Client: A glutamate on one of the target's strands sits amid mostly greasy neighbours, paired with an arginine from my nanobody. The target is an NADH:ubiquinone oxidoreductase intermediate-associated protein 30 domain-containing protein from Cyanophyceae, possibly just one domain of it.

Target: MIKKLVVAGIFLTLINSTEASAENSNFEDPKQALLTIEAPWVVKTDKTERPSVGSSEATFLEAGNTLQFQGELAAISGNEGLVGFAFIETPVFLDLTRYKYIEFYAKSQDPKVVYTLKIKDDQEEQSTGILTFEQEFVVGTEWTRVKLPVSHFQPKIRGKLANTFELHLSQVRSLSFQINRSNQEVGSPIPLEFALDISSKVYLTNQD

Starting nanobody: EVQLVESGGGLVQAGGSLRLSCVASGIDSGLIFMAWYRQPPGNERDWVATIWNDNIFYADSVKGRFTVSRDNAKNTLYLQMNSLEPEDTATYYCWDHLRRIWGQGTLVTVSS

The two are predicted to dock like this:
């Protein structure tokens, strides 16, 4: 498990893609930029965040070009929204205003399991970190390209839609891959095992 | 206000085919993230297939026999079921992941 102290906010997390032909003096709108994540990922669960009620477990390992995120979410038993979650999170300093999509590759041990790309912007300090902007995705057991429209992030507070907030696209401050028991179909009486492999390369793109 | 209505279920002989429809009303963004589930009599609900954007995933038990498709102009999700087996007998439900709603289900009975 990675427990490194993170010098958040100092590292640059956006790099222009090798597919972009832009030059410094003759910049063109790049079709693709590689997001380089230099800060460590931190793994969190309901057990770490709400230890009095949480019992979910997760591990994280960065192996070569793969982020390995796996564990077991506790069964939901009346604490929906408060327990049954895990995520890996890294600080970023990202401006999405020039891009239409976030793209990455991922694979899952179970294609019916729903995952979330979660971001926070500069409003997180005022919201004490509870305001998030989220999109759900699924992937197969083989590497699958995930292409998420930047315009489709939904504002959430404690899992509930918070439409009075708008994403500050130029001020993105964290990137998370998350799994929530509540985003799966309800009624499972057993814990949910999950395993998600994510490519360490994340791209910002404009290609429809 | 959004509703999902399944149809196309019925009695069919083993080896036969059925096409189920799930018509969505009150939506304005298309059928982006949908799934089929089934509940055999006396058993828990089982996942059948998921469509997310242009990706379609199937449970191993139906892969190669069932095909999901959609027609966004008609706001309809389809499940084409071929080579049906008695074990496919179940009430079939469609699920809208984005809106967290279920349809009411349509019964499929496969007789041997």
């Amino acid at each position: 498990m990675i427990k490194k102290l993170v010098v958040a906010g100092i590292f640059l997390t956006l790099i222009n893609s090798t597919e972009a032909s832009a030059e410094n003096s003759n910049f063109e709108d790049p079709k693709q930029a590689l997001l380089t994540i230099e800060a460590p990922w931190v793994v969190k669960t309901d057990k770490t965040e709400r230890p009095s009620v949480g019992s979910s477990e997760a591990t994280f390992l960065e192996a070569g070009n793969t982020l390995q995120f796996q564990g077991e979410l506790a069964a939901i038993s009346g604490n929906e929204g408060l327990v049954g979650f895990a995520f890996i999170e890294t600080p970023v300093f990202l401006d999405l205003t020039r891009y239409k999509y976030i793209e990455f590759y991922a694979k899952s041990q179970d294609p019916k399991v729903v995952y979330t790309l979660k971001i926070k912007d500069d409003q997180e300090e005022q919201s004490t970190g509870i305001l998030t902007f989220e999109q759900e995705f699924v992937v197969g057991t083989e590497w699958t390209r995930v292409k998420l429209p930047v315009s489709h992030f939904q504002p959430k507070i404690r899992g509930k839609l918070a439409n009075t907030f708008e994403l500050h696209l130029s001020q993105v401050r964290s990137l998370s891959f998350q799994i929530n028991r509540s985003n799966q179909e309800v009624g499972s009486p057993i814990p949910l095992e999950f395993a998600l492999d994510i490519s360490s390369k994340v791209y910002l793109t404009n290609q429809d | 206000e959004v509703q999902l209505v399944e149809s196309g279920g019925g009695l069919v002989q083993a080896g036969g085919s059925l096409r189920l429809s799930c018509v969505a009303s009150g939506i304005d963004s298309g059928l982006i993230f949908m799934a089929w589930y089934r509940q055999p009599p006396g058993n828990e609900r089982d996942w059948v297939a998921t469509i997310w954007n242009d990706n379609i995933f199937y449970a191993d038990s139906v892969k190669g026999r069932f095909t999901v498709s959609r027609d966004n102009a008609k706001n309809t999700l389809y499940l084409q079921m071929n080579s049906l087996e008695p074990e496919d007998t179940a009430t079939y439900y469609c699920w809208d992941h984005l809106r967290r709603i279920w349809g009411q289900g349509t019964l499929v009975t496969v007789s041997s």

Consultant: That is the target's Glu136. Numbering runs sequentially along each chain, with no antibody scheme; residues discussed here from 111 upward are the target's, and lower ones the binder's. Every structure and change in binding is computed, not measured. Each step is compared with the baseline, the best design so far.

Client: What does tyrosine in place of Asn53 do? That CDR2 asparagine only grazes Lys147.

Consultant: Predicted affinity rises sharply, and Tyr53 enters the baseline. It lies against Pro149 and His152 and hydrogen-bonds to the histidine, while the binder's Trp52 gains a hydrogen bond to the Glu136 backbone. The long ring probably reaches surface that asparagine cannot.

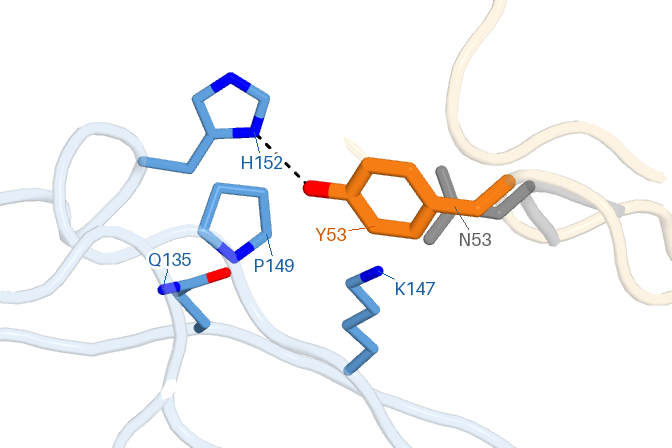
Tyrosine in place of Asn53 near Lys147, Pro149 and His152, with the old side chain gray, the new one orange and target residues blue. Only one of the repeated predictions is pictured each time, with dashes for its possible hydrogen bonds; a bond that most other predictions lack is treated as absent in the text.

Client: In CDR3, what about tyrosine in place of His97 and phenylalanine in place of Arg100? His97 brushes Val114, Glu136 and Glu185; Arg100 forms a salt bridge with Glu136 and a hydrogen bond with Asn183.

Consultant: Predicted binding is much weaker. Tyr97 rests on Val114, and Phe100 on Ser182 and Asn183. The added packing seems a poor trade for the charge pair, though either replacement could contribute.

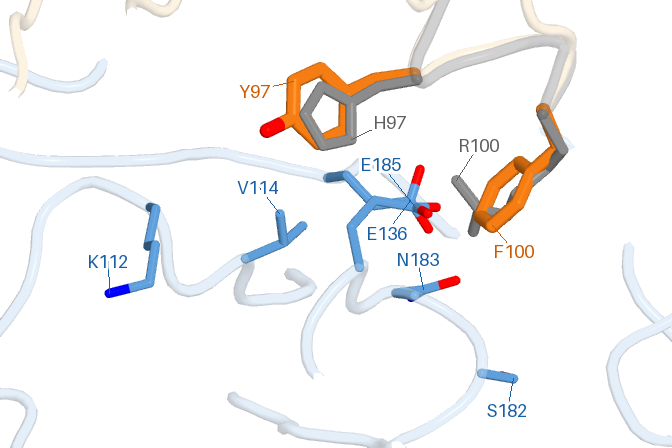
Tyrosine at 97 and phenylalanine at 100, with Val114, Glu136, Ser182 and Asn183.

Client: And methionine in place of that lightly touching His97, with leucine in place of the salt-bridging Arg100?

Consultant: The pair comes out far behind in the prediction. Met97 only skims Val114, and Leu100 finds no lasting partner. Again Glu136 loses its countercharge, a plausible shared cause.

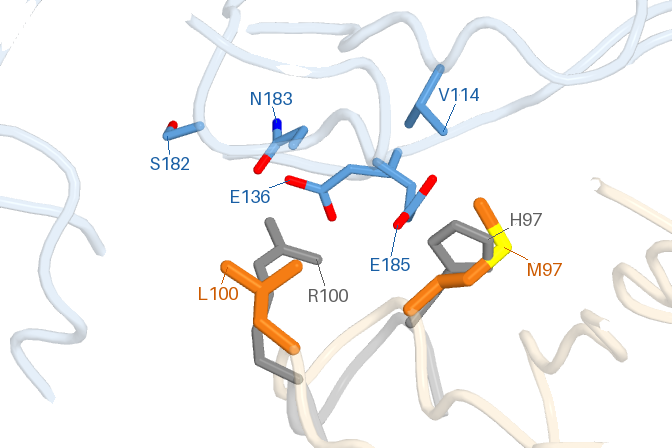
Methionine at 97 and leucine at 100, with Val114, Glu136 and Asn183.

Client: Phe57 in CDR2 covers Pro111, Val138, Val139 and Gly140. How does isoleucine in place of Phe57 fare?

Consultant: It is predicted to impair binding severely. No reliable bound arrangement emerges, so there are no new contacts to read. This baseline may depend on the broad ring covering that patch.

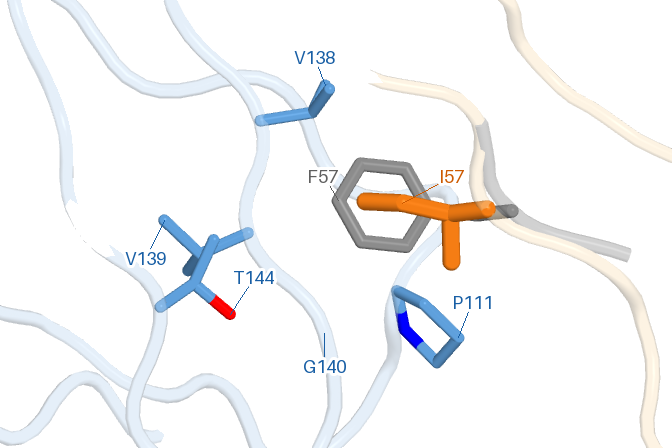
Isoleucine in place of Phe57, with Pro111, Val138, Val139 and Gly140.

Client: Suppose isoleucine in place of Phe57 comes with asparagine in place of His97 and glycine in place of Arg100, changing both that patch and the Glu136 contacts?

Consultant: Predicted affinity falls steeply, and the binder's placement is uncertain. Ile57 alone does as much, so this says little about the other replacements.

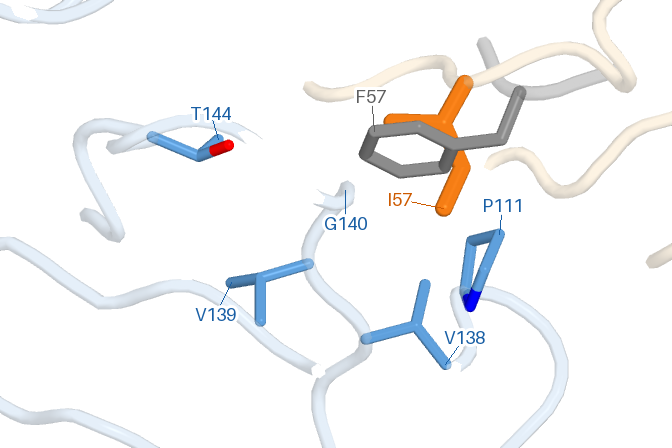
Isoleucine at 57, with Pro111, Val138, Val139 and Gly140.

Client: What about leucine in place of Phe33, the CDR1 ring against Val114, Glu136 and Val138?

Consultant: Predicted binding is weaker. Leu33 keeps the valines but loses Glu136, although the binder's His97 now presses on Val114 and its Leu98 on Glu136. Those neighbours apparently cannot make up for the ring.

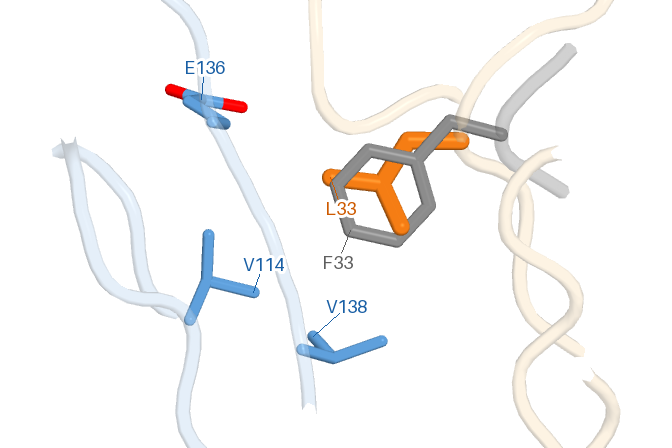
Leucine in place of Phe33, with Val114, Glu136 and Val138.

Client: Take alanine in place of Ile32, methionine in place of Phe33 and leucine in place of Phe57. Ile32 just reaches His152, and both rings meet Val138.

Consultant: This step comes out far behind in the prediction, without a dependable model of the complex. Removing both rings may strip too much cover from Val138, but the effects cannot be separated.

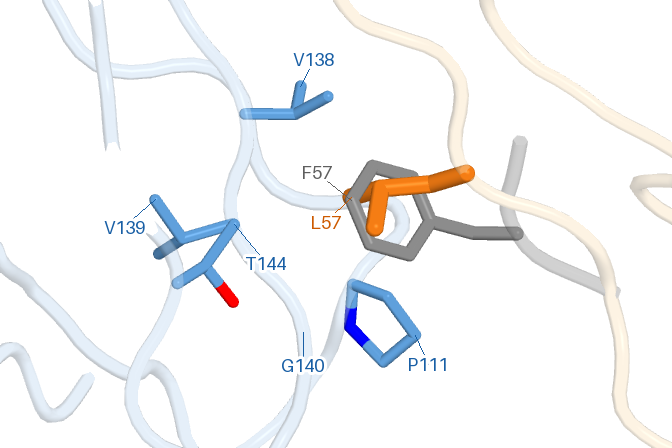
Leucine at 57, with Pro111, Val138, Val139 and Gly140.

Client: How about methionine in place of Thr50, glutamine in place of Tyr53 and histidine in place of Trp95? Thr50 grazes Val138, Tyr53 holds Pro149 and His152, and Trp95 leans on Glu185.

Consultant: Predicted affinity drops a long way. Met50 settles against Val138, Gln53 hydrogen-bonds to the Lys147 backbone, and His95 touches and hydrogen-bonds to Glu185. But Tyr53's contacts vanish, Phe33 leaves Val114 and Glu136, and Trp52 loses its backbone bond. The new bonds probably cannot repay those losses.

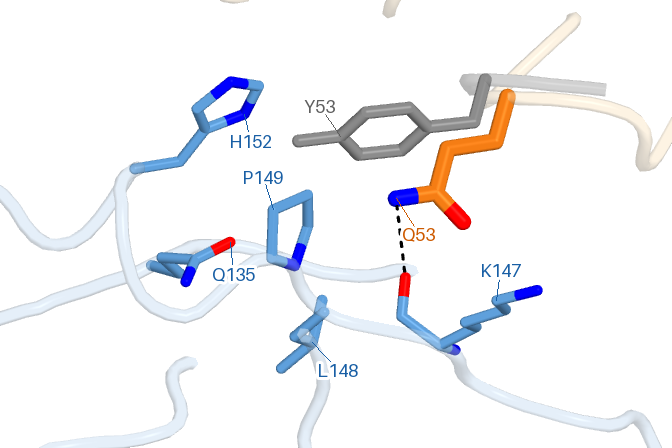
Glutamine at 53, with Lys147, Pro149 and His152.

Client: And glutamate in place of Asp54, which has no steady partner, with lysine in place of Arg100, the partner of Glu136 and Asn183?

Consultant: Predicted binding is essentially unchanged, so the baseline stays. Glu54 also sits free. Lys100 keeps the salt bridge and hydrogen-bonds to the Asn183 backbone, suggesting that either positive side chain can serve.

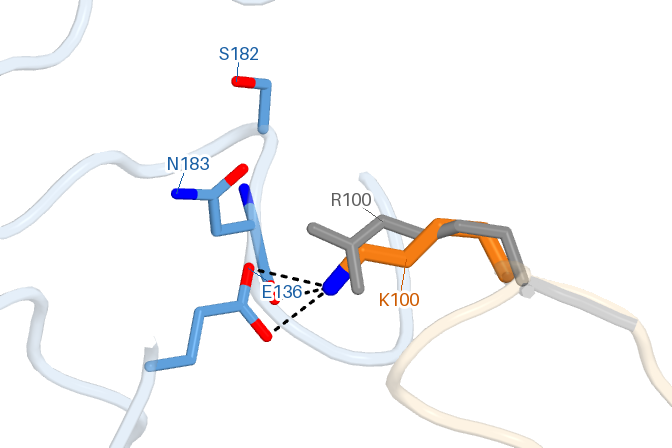
Lysine in place of Arg100, with Glu136, Ser182 and Asn183.

Client: What of leucine in place of Phe33, serine in place of Thr50 and serine in place of Phe57? All the old residues touch Val138, the threonine only faintly.

Consultant: They are predicted to impair binding greatly, and no trustworthy arrangement appears. Leu33 is unfavorable alone, and the small polar serines probably leave the greasy surface poorly covered.

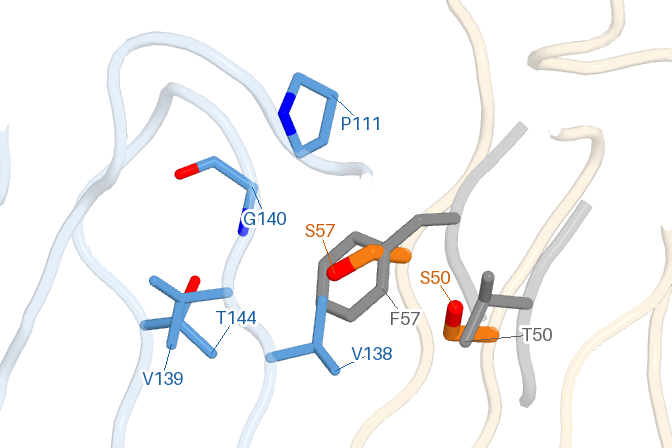
Serines at 50 and 57, with Pro111, Val138, Val139 and Gly140.

Client: Now take glutamate in place of Asp54 and lysine in place of Arg100 again, adding glutamine in place of His97, which brushes Val114, Glu136 and Glu185.

Consultant: Predicted affinity rises, and all three join the baseline. Gln97 fits against Val114 and Glu136, hydrogen-bonding to Glu136 and the Asn183 backbone. Lys100 keeps the salt bridge, Glu54 stays free, and Phe33 gains Phe137. Since the other two replacements are neutral as a pair, glutamine likely makes the difference, its flexible amide suiting these polar partners.

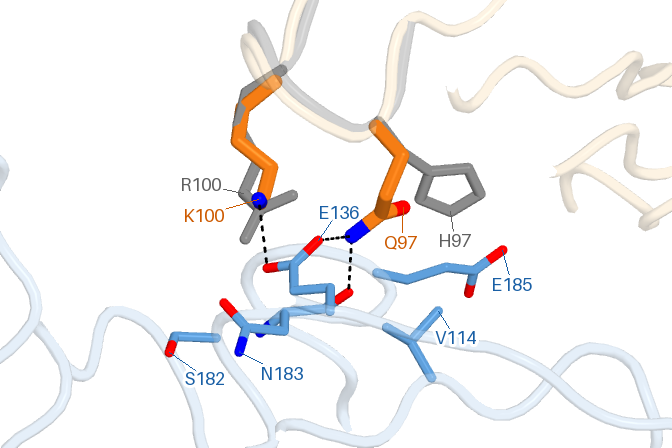
Glutamine at 97 and lysine at 100, with Val114, Glu136 and Asn183.

Client: What about tyrosine in place of Phe33 and tyrosine in place of Lys100? Phe33 spans Val114, Glu136, Phe137 and Val138, while Lys100 pairs with Glu136.

Consultant: Predicted binding is far weaker. Tyr33 retains the same neighbours; Tyr100 hydrogen-bonds to Glu136 and Asn183 and lies against the latter. A neutral hydroxyl may be a poor substitute for a charge, though burying Tyr33's hydroxyl could also cost something.

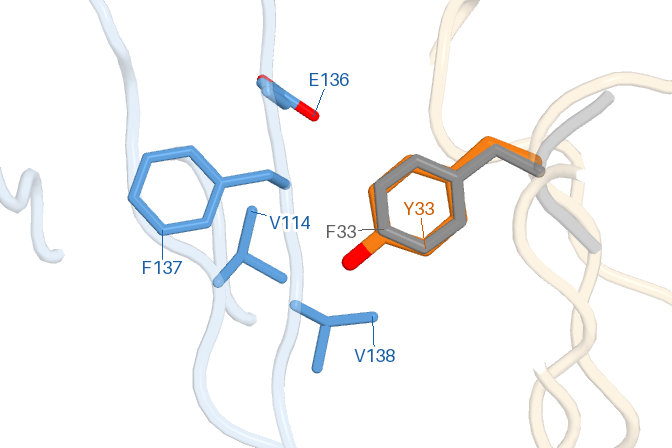
Tyrosine in place of Phe33, with Val114, Glu136, Phe137 and Val138.

Client: Consider aspartate in place of Gly30 and histidine in place of Trp52. Gly30 has no stable contact; Trp52 bonds to the Glu136 backbone and touches Phe137, Val138, Val146 and Leu148.

Consultant: The pair comes out ahead in the prediction and is carried forward. Asp30 has no steady partner. His52 keeps the backbone bond, Phe137 and Val138 but gives up Val146 and Leu148. The binder's Tyr53 now reaches Leu148, and its Asn55 hydrogen-bonds to the Arg145 backbone. A smaller ring may let CDR2 settle closer, but neither replacement is tested alone.

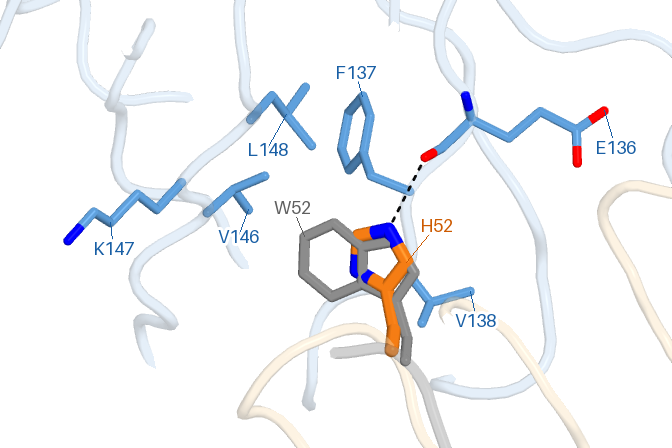
Histidine in place of Trp52, with Glu136, Phe137, Val138, Val146 and Leu148.

Client: On this baseline, Phe57 touches Thr144 as well as Pro111, Val138, Val139 and Gly140. What does isoleucine in place of Phe57 do here?

Consultant: Predicted affinity holds about level, and Phe57 stays. Ile57 covers the same patch except Thr144. The contrast with its earlier result suggests that contacts gained elsewhere now steady the binder enough to tolerate a smaller hydrophobic side chain.

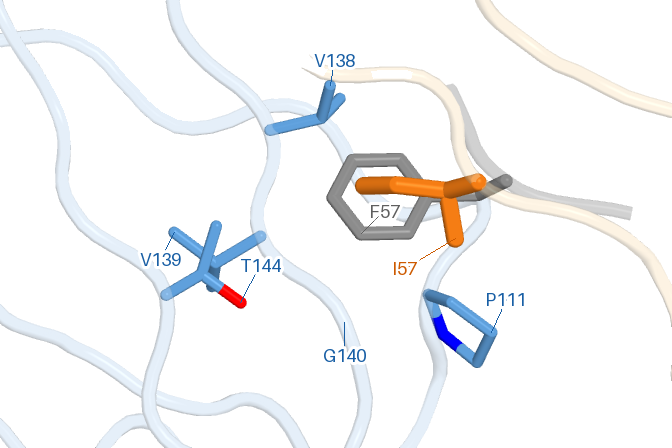
Isoleucine in place of Phe57, with Pro111, Val138, Val139, Gly140 and Thr144.

Client: And asparagine in place of Phe57 on that patch, with tyrosine in place of Lys100, the partner of Glu136?

Consultant: This step is predicted to impair binding. Asn57 retains only Pro111, Tyr53 loses Leu148, and Tyr100 again trades the salt bridge for hydrogen bonds to Glu136 and Asn183. Lost packing and lost charge could both matter.

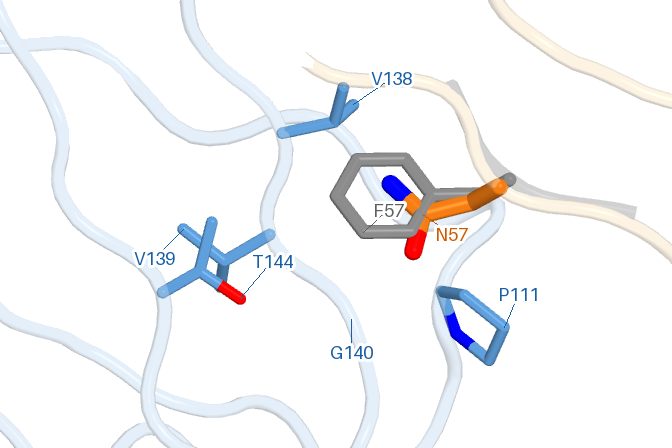
Asparagine at 57, with Pro111, Val138, Val139, Gly140 and Thr144.

Client: What about leucine in place of Ile32, which only grazes His152?

Consultant: There is no real change in predicted binding, and Ile32 remains. Leucine makes the same glancing contact, as might be expected of similar side chains at the interface's edge.

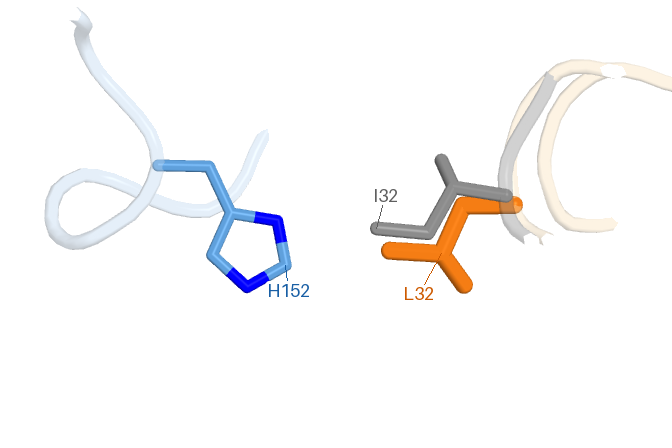
Leucine in place of Ile32, with His152.

Client: How do phenylalanine in place of Tyr53 and lysine in place of Phe57 fare? Tyr53 meets Leu148, Pro149 and His152, bonding to the histidine, and Phe57 covers the Val138 patch.

Consultant: Predicted affinity falls sharply, leaving no convincing bound position. Phenylalanine lacks the hydroxyl for that bond, and lysine brings charge to a largely nonpolar surface; either might be responsible.

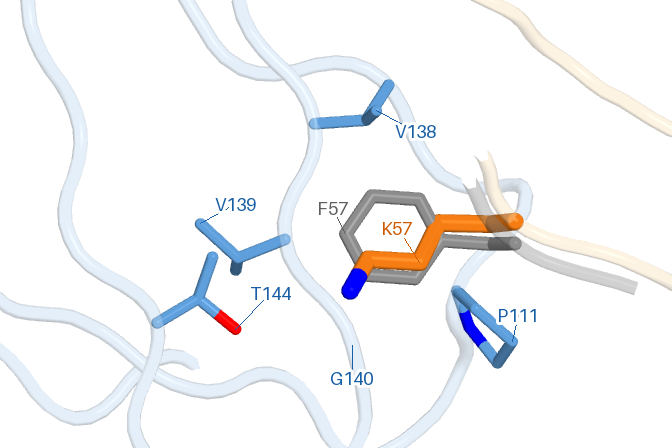
Lysine at 57, with Pro111, Val138, Val139, Gly140 and Thr144.

Client: And phenylalanine in place of Glu54, valine in place of Phe57 and leucine in place of Gln97? Glu54 skims Arg145, Phe57 covers its usual patch, and Gln97 touches Val114 and bonds to Glu136 and Asn183.

Consultant: Predicted binding is much weaker, and the complex is too uncertain to read. Leucine cannot make glutamine's side-chain hydrogen bonds and valine covers less surface, but no single cause is established.

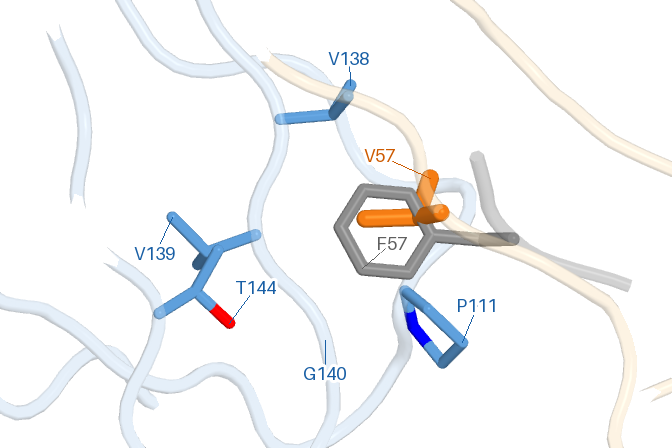
Valine at 57, with Pro111, Val138, Val139, Gly140 and Thr144.

Client: Which design is best overall?

Consultant: The one carrying Asp30, His52, Tyr53, Glu54, Gln97 and Lys100. It comes out far ahead of the start in the prediction, with a confidently modelled interface.

Final nanobody: EVQLVESGGGLVQAGGSLRLSCVASGIDSDLIFMAWYRQPPGNERDWVATIHYENIFYADSVKGRFTVSRDNAKNTLYLQMNSLEPEDTATYYCWDQLRKIWGQGTLVTVSS

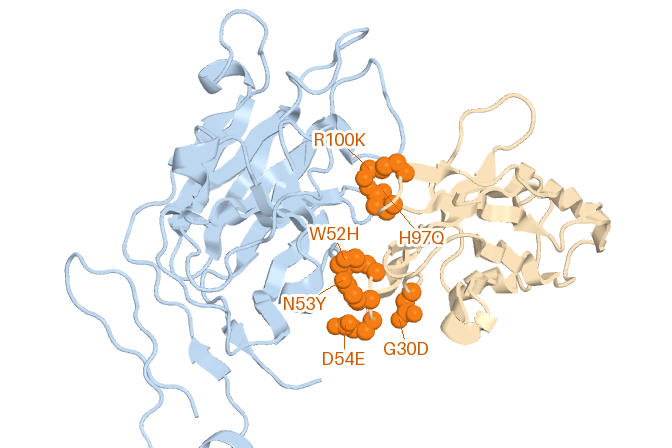
The final complex, with the target pale blue, the binder pale orange and side chains that differ from the start as orange spheres.

Client: What does this target want from a binder?

Consultant: Around the target's Glu136, the predictions favor a positive charge at 100 and glutamine at 97. Along Phe137 and Val138, they favor phenylalanine at 33 and a hydrogen-bonding ring at 52, with histidine in the best design. Tyrosine suits 53, where it reaches Leu148, Pro149 and His152. Position 57 wants a sizeable hydrophobic side chain, most dependably phenylalanine. The binder's Trp47 against Pro111 and Lys112, and its Tyr37, Trp95 and Trp102 around Glu185, also line the modelled interface, though none is varied alone.

The predictions disfavor shrinking Phe33 and, from combined replacements only, neutral residues at 100, polar or charged residues at 57, and giving up Tyr53. They favor keeping the greasy patches covered and the glutamate paired, even over designs that offer new hydrogen bonds.